Sequence changes in a minibinder designed against dihydroneopterin aldolase

The target was dihydroneopterin aldolase, a folate biosynthesis enzyme, from Alphaproteobacteria. Its site consisted mainly of strands, with neighboring helices and loops, and combined exposed valines with many charged side chains.

Target sequence: MNKTTGAATIMQMSETDPVQCDRIFVRDLVLDCELGVYAEEKGITQKVGFSIVAAVSPDVGSRTDEIAEVPSYDDLTNAVKSVMAEGHINLVETIAERIAARILEDRRIVSVRVRIEKLERGPAAVGVEIVRPRGSSC

Starting sequence of the 78-residue binder: DDELFEEFFDMFKERTKGLPHDFEVEIYSFKDGDSYYLRFKVESDEGEFYFIVRQNSEEKAKEFQERFAKRFNEEFLQ

The predicted pose of the binder on its target:
Amino acid sequence: MNKTTGAATIMQMSETDPVQCDRIFVRDLVLDCELGVYAEEKGITQKVGFSIVAAVSPDVGSRTDEIAEVPSYDDLTNAVKSVMAEGHINLVETIAERIAARILEDRRIVSVRVRIEKLERGPAAVGVEIVRPRGSSC
Amino acid sequence: DDELFEEFFDMFKERTKGLPHDFEVEIYSFKDGDSYYLRFKVESDEGEFYFIVRQNSEEKAKEFQERFAKRFNEEFLQ
């Protein structure tokens, strides 16, 4: 029987560059957020780090001489804040998926990587990281 | 450290609560910048989801993974 635990499976994965697209990003945006399933997490906030990279369609901005036509860092941070303003979310995975979906509503954005880390326990962290659409290089 | 591991394992147990008993976990490691990450892929008939753990050294990441495997076997085998 093949092993079903991750202890039997260790693979190195390298982060490769996405296709030749312009990218916008935010690293280590720290917010006080309501999340978690435990009773002691309800009604309080905890520090959460968000790191996002979004790939922008090559057609955006190059077709006009207007700078305002490209997405910006603010588009990413606003998506995070919008999702977190919806109230307490139990699972960090749900937060990541909602942020990615919100960012991808912008048709100028081809793909997005979202990393979310719970920071209350010091220099190491636990959290999630997803890429959407699935299979995208970002 | 012990507190980080227990927080992670508690998150893992809560998220896997109610899944079919034959779900699978795969652990992938990678480095990003000066940090060492573990990605836990959890698969079941209901789909898949992921956790990530960031550690400050390769040794701590390996220790975390080994501790998870031991603890998983103790609590989910039977």

Initially, the binder's third strand paired with the target backbone at Ala125 and Gly127, while its first helix lay against target Val126, Lys118 and Arg121. Each step modified the best design so far, called the parent sequence. All structures and outcomes were computed predictions, and none was measured experimentally.

The first step changed binder His21 to Pro, Tyr28 to Glu and Tyr50 to Ser. His21, in a loop, had no stable contact, Tyr28 in the first strand rested on target Met13, and Tyr50 in the third grazed target Val128 and Glu129. The combination was predicted to enhance affinity and became the parent sequence. The binder shifted, and Ser50 formed a backbone hydrogen bond with target Glu129, while Pro21 and Glu28 had no lasting partners. A smaller side chain may have let the strands approach.

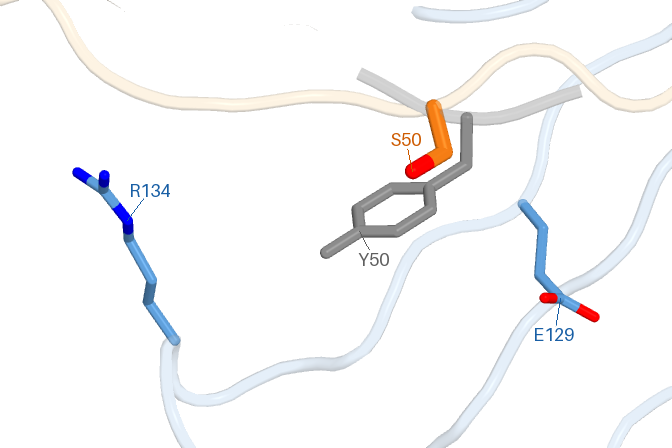
Binder Tyr50 to Ser near target Glu129 and Arg134, with the old side chain gray, the new one orange and target residues blue. The close-ups each come from a single predicted structure, whose polar contacts are dashed; the description keeps to bonds found in a majority of the models.

Next, binder Ser50 was changed to Tyr, Ile52 to Trp and Asn56 to Met. Ser50 had bonded to target Glu129, Ile52 had touched target Arg115, Gly127 and Val128, and loop residue Asn56 had met target Pro123. In the model, this variant seemed to bind less strongly than the parent sequence. The backbone bond at position 50 disappeared, as did salt bridges from binder Asp32 and Arg39. Two bulky rings may have displaced the pairing strand.

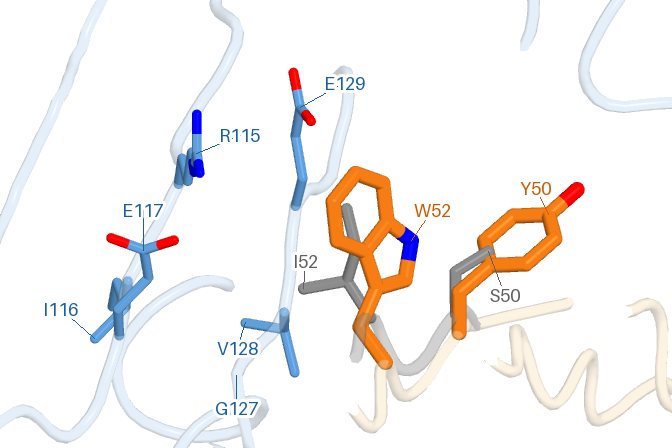
Binder Ile52 to Trp and Ser50 to Tyr, with target Arg115, Gly127, Val128 and Glu129.

Binder Asp32, a first-strand residue bridging to target Arg27 and Arg115, was changed to Glu alone. Predicted binding was tighter, and the change was kept. The binder shifted, Glu32 retained only the Arg115 bridge, and binder Ile52 packed against target Glu129. The longer acid perhaps reached Arg115 with better geometry.

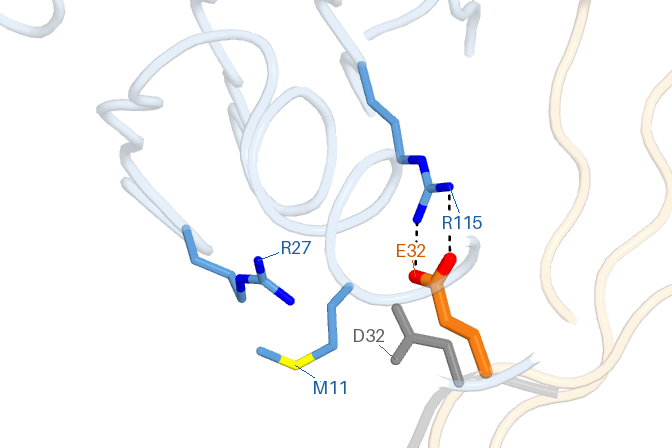
Binder Asp32 to Glu, with target Met11, Arg27 and Arg115.

The following step changed binder Glu32 to Asp, Glu46 to Asp and Glu48 to Lys. These had respectively bridged to target Arg115, grazed target Arg134 and made a backbone hydrogen bond to target Arg132. The binder's modelled hold was weaker. Asp32 regained target Arg27, but the backbone bonds from binder positions 48 and 50 were lost. This agreed with a preference for Glu32, although the other changes may have contributed.

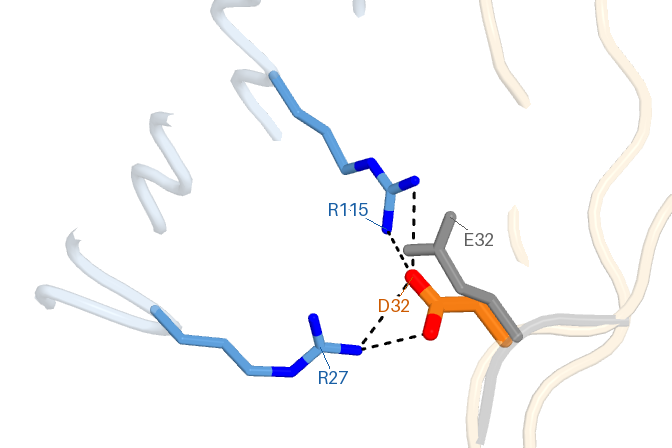
Binder Glu32 to Asp near target Arg27 and Arg115, with the old binder superimposed on the new pose.

Binder Glu7 to Tyr, Asp10 to Glu and Ile52 to Leu came together. In the first helix, Glu7 had bridged to target Lys118 and Arg121 and Asp10 had bonded to target Tyr38, while Ile52 paired with target Gly127. Introduced into the parent sequence, the changes greatly impaired predicted binding. Tyr7 contacted target Tyr38 and Lys118, Glu10 only brushed that tyrosine, and Leu52 kept its backbone bond, though binder Ser50 lost its own. Removing the charge at position 7 was a plausible cost.

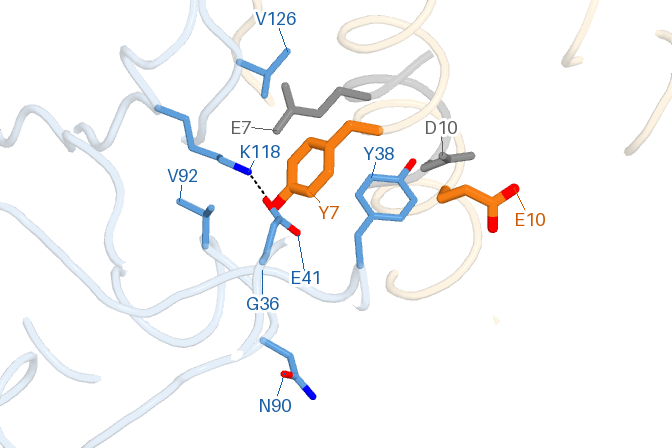
Binder Glu7 to Tyr and Asp10 to Glu, with target Tyr38, Glu41, Lys118 and Val126.

Another step changed binder Leu4 to Lys, Met11 to Trp and Phe51 to Leu. Leu4 had covered target Arg121 and Ala124 through Val126, Met11 target Val92, and Phe51 target Val128. The set was predicted to reduce affinity sharply. Trp11 reached more target residues, but Lys4 and Leu51 made only glancing contact, and binder Glu7 lost its bridge to target Lys118. The nonpolar fit around the valines was probably disturbed.

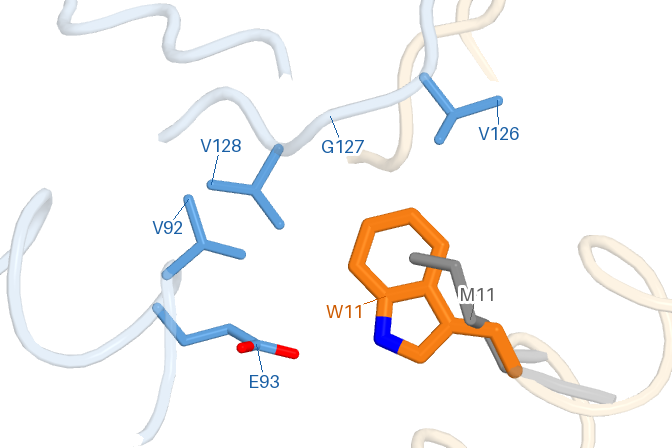
Binder Met11 to Trp near target Val92, Val126 and Val128, with the old binder superimposed on the new pose.

Binder Glu28, which had no stable target partner, was then changed to Tyr alone. The modelled variant appeared to bind less strongly. Tyr28 also found no partner, and binder Ile52 gained packing against target Gly127 and Val128. These contacts did not explain the decline.

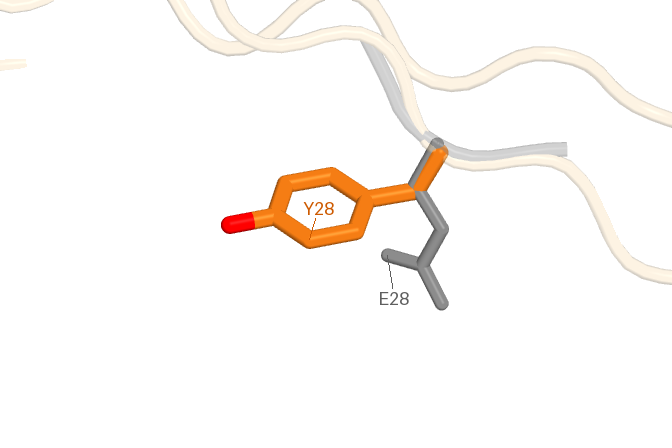
Binder Glu28 to Tyr, with no target residue near enough to be drawn.

Binder Glu3 to Asn, Glu7 to Arg and Arg39 to Gln followed. Both glutamates had bridged to target Arg121, Glu7 also to target Lys118, and second-strand Arg39 to target Glu129. Computed binding was far looser. Asn3 lost contact, Gln39 scarcely reached its former partner, and Arg7 paired with target Glu40 and Glu120 in a shifted complex. The new salt bridges apparently could not replace the original ones.

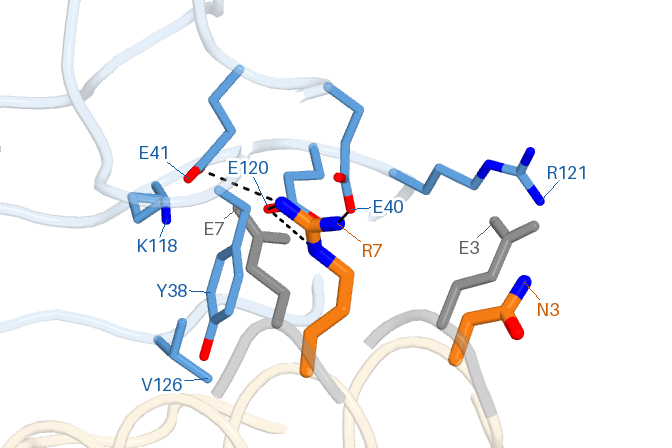
Binder Glu7 to Arg and Glu3 to Asn, with target Glu40, Lys118, Glu120 and Arg121.

The next step changed binder Glu3 to Asn, Glu7 to Asp and Met11 to Tyr, replacing the same two bridging acids and the residue against target Val92. The predicted hold on the target was weaker. Tyr11 hydrogen-bonded to target Glu93, but neither Asn3 nor Asp7 held a contact, and binder Leu4 and Phe51 lost packing. Position 7 may have needed glutamate's reach as well as its charge.

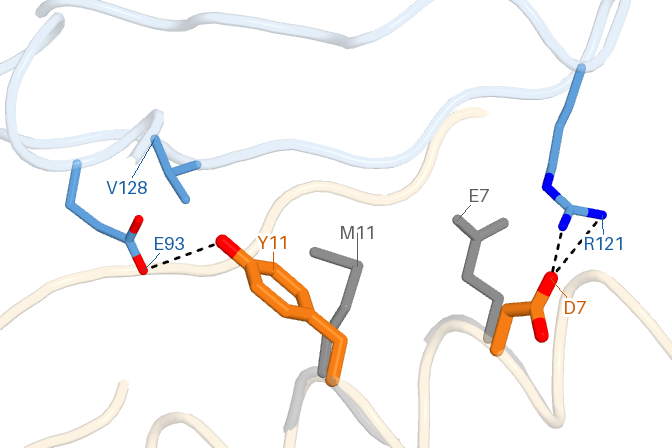
Binder Glu7 to Asp and Met11 to Tyr near target Glu93, Arg121 and Val128, with the old binder superimposed on the new pose.

Binder Glu6, a first-helix residue without a persistent target contact, was changed to Arg. The swap left predicted binding about the same and was not retained. Arg6 likewise stayed clear of the target, which probably explained why charge reversal was tolerated.

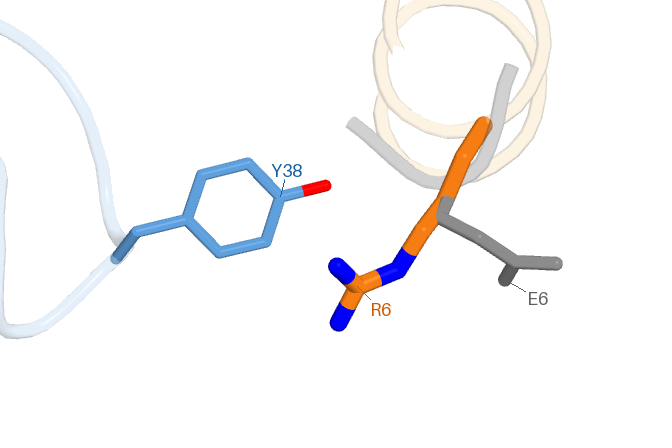
Binder Glu6 to Arg, with target Tyr38.

Binder Glu3 to Gln, Asp10 to Tyr and Ser50 to His altered the partners of target Arg121, Tyr38 and Glu129, respectively. Together they lowered computed affinity. Gln3 replaced the salt bridge with a hydrogen bond, Tyr10 lay against target Val37 and Tyr38, and His50 lacked the backbone bond. As with Tyr50, a ring there may have hindered strand pairing.

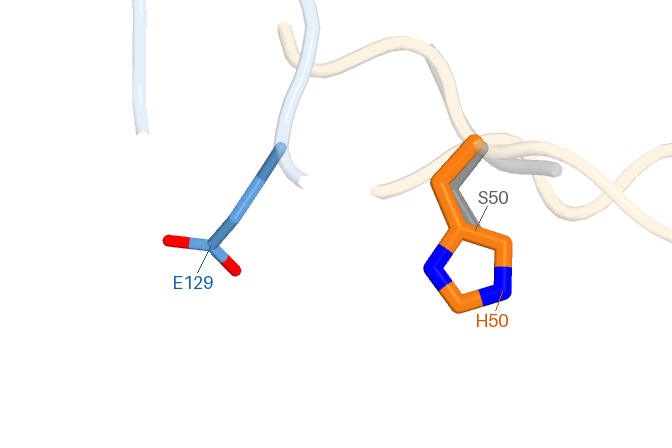
Binder Ser50 to His near target Glu129, with the old binder superimposed on the new pose.

Binder Glu28 to Tyr was then combined with Ser44 to Asp in a loop and Phe76 to Tyr in the second helix. None of the old residues had consistently touched the target. This variant seemed, by prediction, to bind far more strongly and became the parent sequence. Tyr28 rested on target Met13, Asp44 bridged to target Arg132 despite nearby target Glu97, and Tyr76 grazed target Ala8. Binder Glu46 gained packing against target Arg132, and binder Glu48 gained a backbone bond with target Val131. Because Tyr28 alone had been unfavorable, the gain apparently required at least one accompanying change, perhaps Asp44 anchoring its loop.

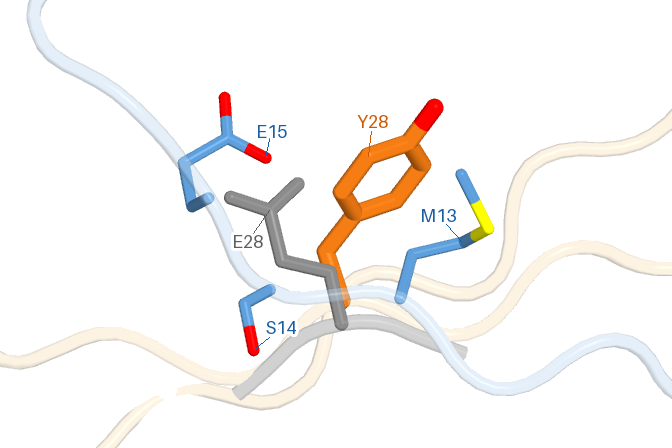
Binder Glu28 to Tyr near target Met13, Ser14 and Glu15, with the old binder superimposed on the new pose.

The following step changed binder Phe8 to Ser, Met11 to Tyr and Val25 to Met. Phe8 had touched target Val126, Met11 had touched target Val92, and first-strand Val25 had paired with the target backbone at Thr9 and Met11. Binding was expected to be much looser. Ser8 made little contact, Tyr11 engaged target Glu93 and Val128, and Met25 lost the pairing. Poorer helix packing and broken strand bonds could both have contributed.

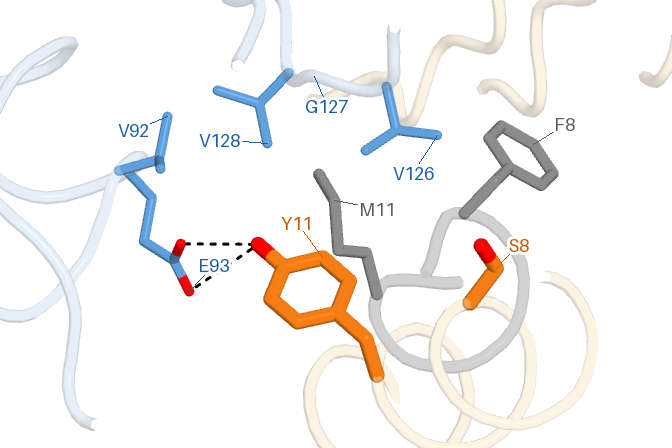
Binder Met11 to Tyr and Phe8 to Ser, with target Val92, Glu93, Val126 and Val128.

Binder Ile27 to Phe, Arg39 to His and Glu48 to Trp involved all three strands. Ile27 had packed against target Ile10 and paired with target Met11 and Met13, Arg39 had bridged to target Glu15 and Glu129, and Glu48 had bonded to target Val131 and Arg132. The computed hold was weaker. Phe27 only brushed target Ala8, His39 formed neither bridge, and Trp48 lay against target Ile130 and Val131 without the Val131 backbone bond. Added bulk apparently did not offset the lost polar contacts.

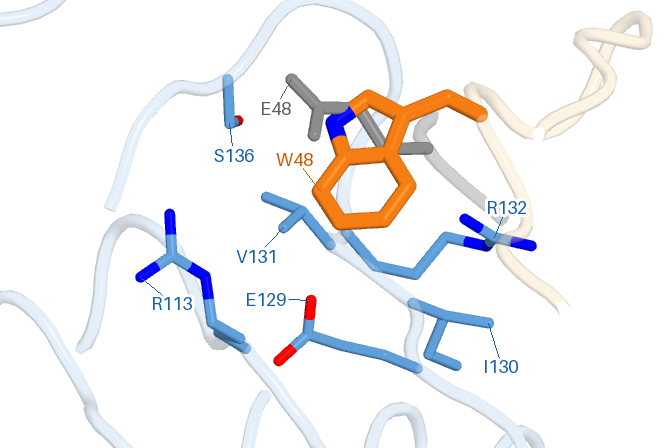
Binder Glu48 to Trp, with target Ile130, Val131 and Arg132.

Binder Met11 was next changed to Gln, Arg15 to Met and Phe49 to Asp. Met11 had touched target Val92, Arg15 had grazed target Glu93, and third-strand Phe49 had covered target Glu93, Val128 and Ile130. Placed in the parent sequence, these changes severely impaired modelled binding. Gln11 and Met15 touched the same partners as their predecessors. Asp49 bridged to target Arg132 and Arg134 but approached target Glu97, and binder Asp44 lost its bridge. An acid was probably a poor substitute for a ring over this largely nonpolar patch.

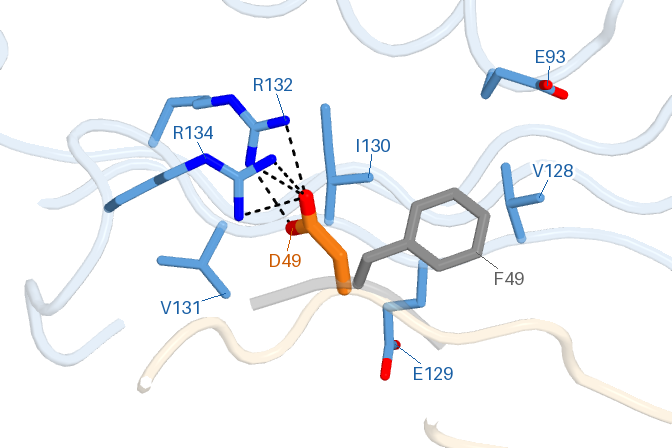
Binder Phe49 to Asp, with target Val128, Ile130, Arg132 and Arg134.

Binder Asp22 to Ser, Phe30 to Leu and Asp44 to Glu came next. Loop residue Asp22 had touched target Gly6, Phe30 had skimmed target Glu15 and Arg115, and Asp44 had bridged to target Arg132. The combination was predicted to reduce affinity. None of the replacements maintained a contact, suggesting that charge alone was insufficient at position 44.

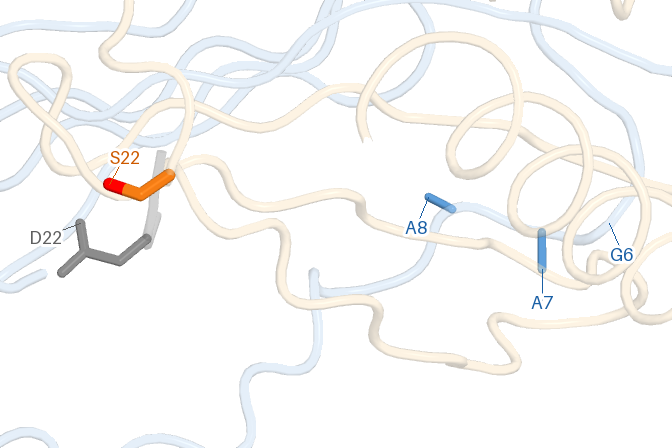
Binder Asp22 to Ser, with target Gly6, Ala7 and Ala8.

Another step changed binder Tyr28 to Gly, Asp44 to Ser and Asp45 to Glu. Their target partners had been Met13, Arg132 and Arg134, respectively. The modelled variant appeared to bind far less strongly. All three contacts vanished, along with the pairing of binder Glu48 with target Val131. The loop may have lost its anchor, and glycine may also have loosened the first strand.

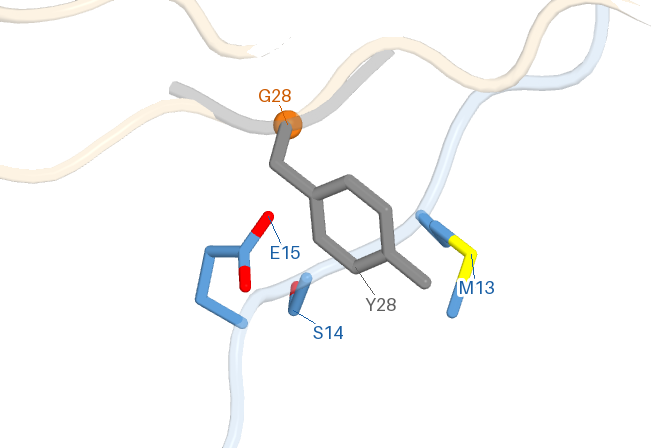
Binder Tyr28 to Gly, with target Met13, Ser14 and Glu15.

Binder Asp10 to Ser, Leu19 to Met and Pro21 to Asp were tried together. Asp10 had bonded to target Tyr38 and Pro21 to the backbone of target Ala8, while loop residue Leu19 had no regular partner. Predicted binding was on par with the parent sequence, which was retained. Ser10 only grazed target Tyr38, and Met19 and Asp21 held no contacts, so the lost bonds probably contributed little.

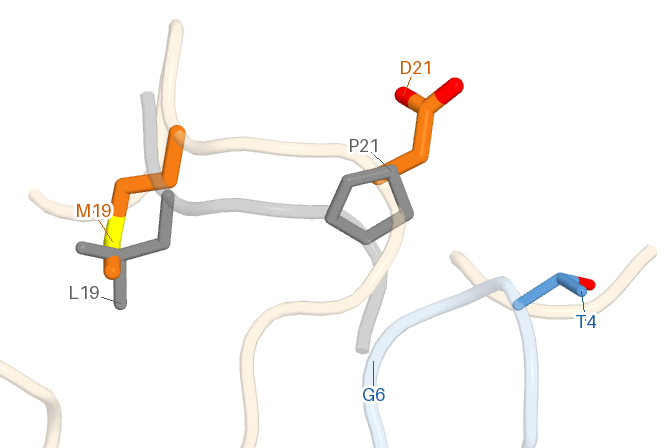
Binder Pro21 to Asp and Leu19 to Met, with target Thr4 and Gly6.

Binder Ile27 was then changed to Leu, Asn56 to Thr and Tyr76 to Trp. Ile27 had engaged target Ile10, Met11 and Met13, Asn56 had touched target Pro123, and Tyr76 had grazed target Ala8. The predicted hold was essentially unchanged, and the parent sequence stayed. Leu27 preserved the backbone bonds, Thr56 kept its contact, and Trp76 packed against target Ala8. Intact strand pairing may have accounted for the tolerance.

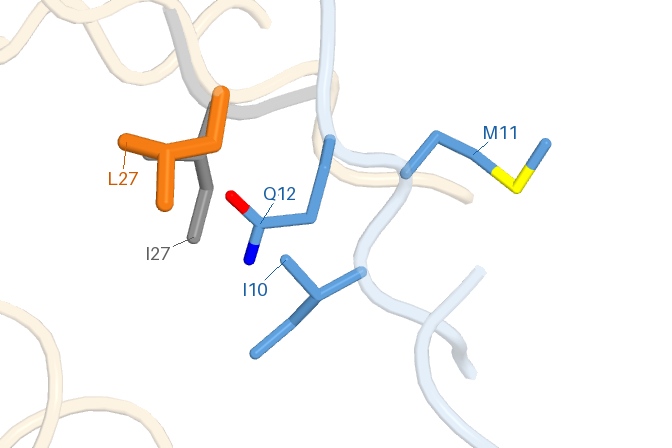
Binder Ile27 to Leu, with target Ile10, Met11 and Gln12.

The best design came from the twelfth step and was predicted to bind far more strongly than the start, with a confidently modelled interface. It carried His21 to Pro, Asp32 to Glu, Ser44 to Asp, Tyr50 to Ser and Phe76 to Tyr, with the original Tyr28 restored.

Final binder sequence: DDELFEEFFDMFKERTKGLPPDFEVEIYSFKEGDSYYLRFKVEDDEGEFSFIVRQNSEEKAKEFQERFAKRFNEEYLQ

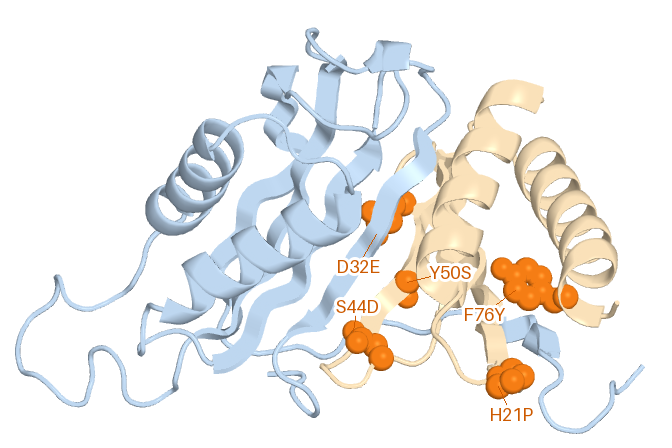
The final complex, with the target pale blue, the binder pale orange and side chains differing from the start as orange spheres.

Overall, the predictions favored backbone pairing along two stretches of this target. Binder positions 48, 50, 52 and 54 paired along target Ala125 to Val131, and binder positions 23, 25 and 27 along target Thr9 to Met13. Pairing held with a small Ser at binder position 50, Val at 25 and Ile or Leu at 27. The favored nonpolar contacts placed binder Leu4 and Phe8 on target Val126, binder Met11 on target Val92, and binder Phe49 and Phe51 on target Val128.

Around this core, the predictions favored complementary charges of suitable length: binder Glu3 and Glu7 at the target's Lys118 and Arg121 patch, binder Glu32 at target Arg115, binder Asp44 at target Arg132, and binder Arg39 at target Glu15 and Glu129. They disfavored removing these charges, making the nonpolar contacts polar, and placing rings at binder positions 11, 27, 48, 50 or 52. Among these preferences, only Glu32 was isolated by a single change, and the others were inferred from combinations.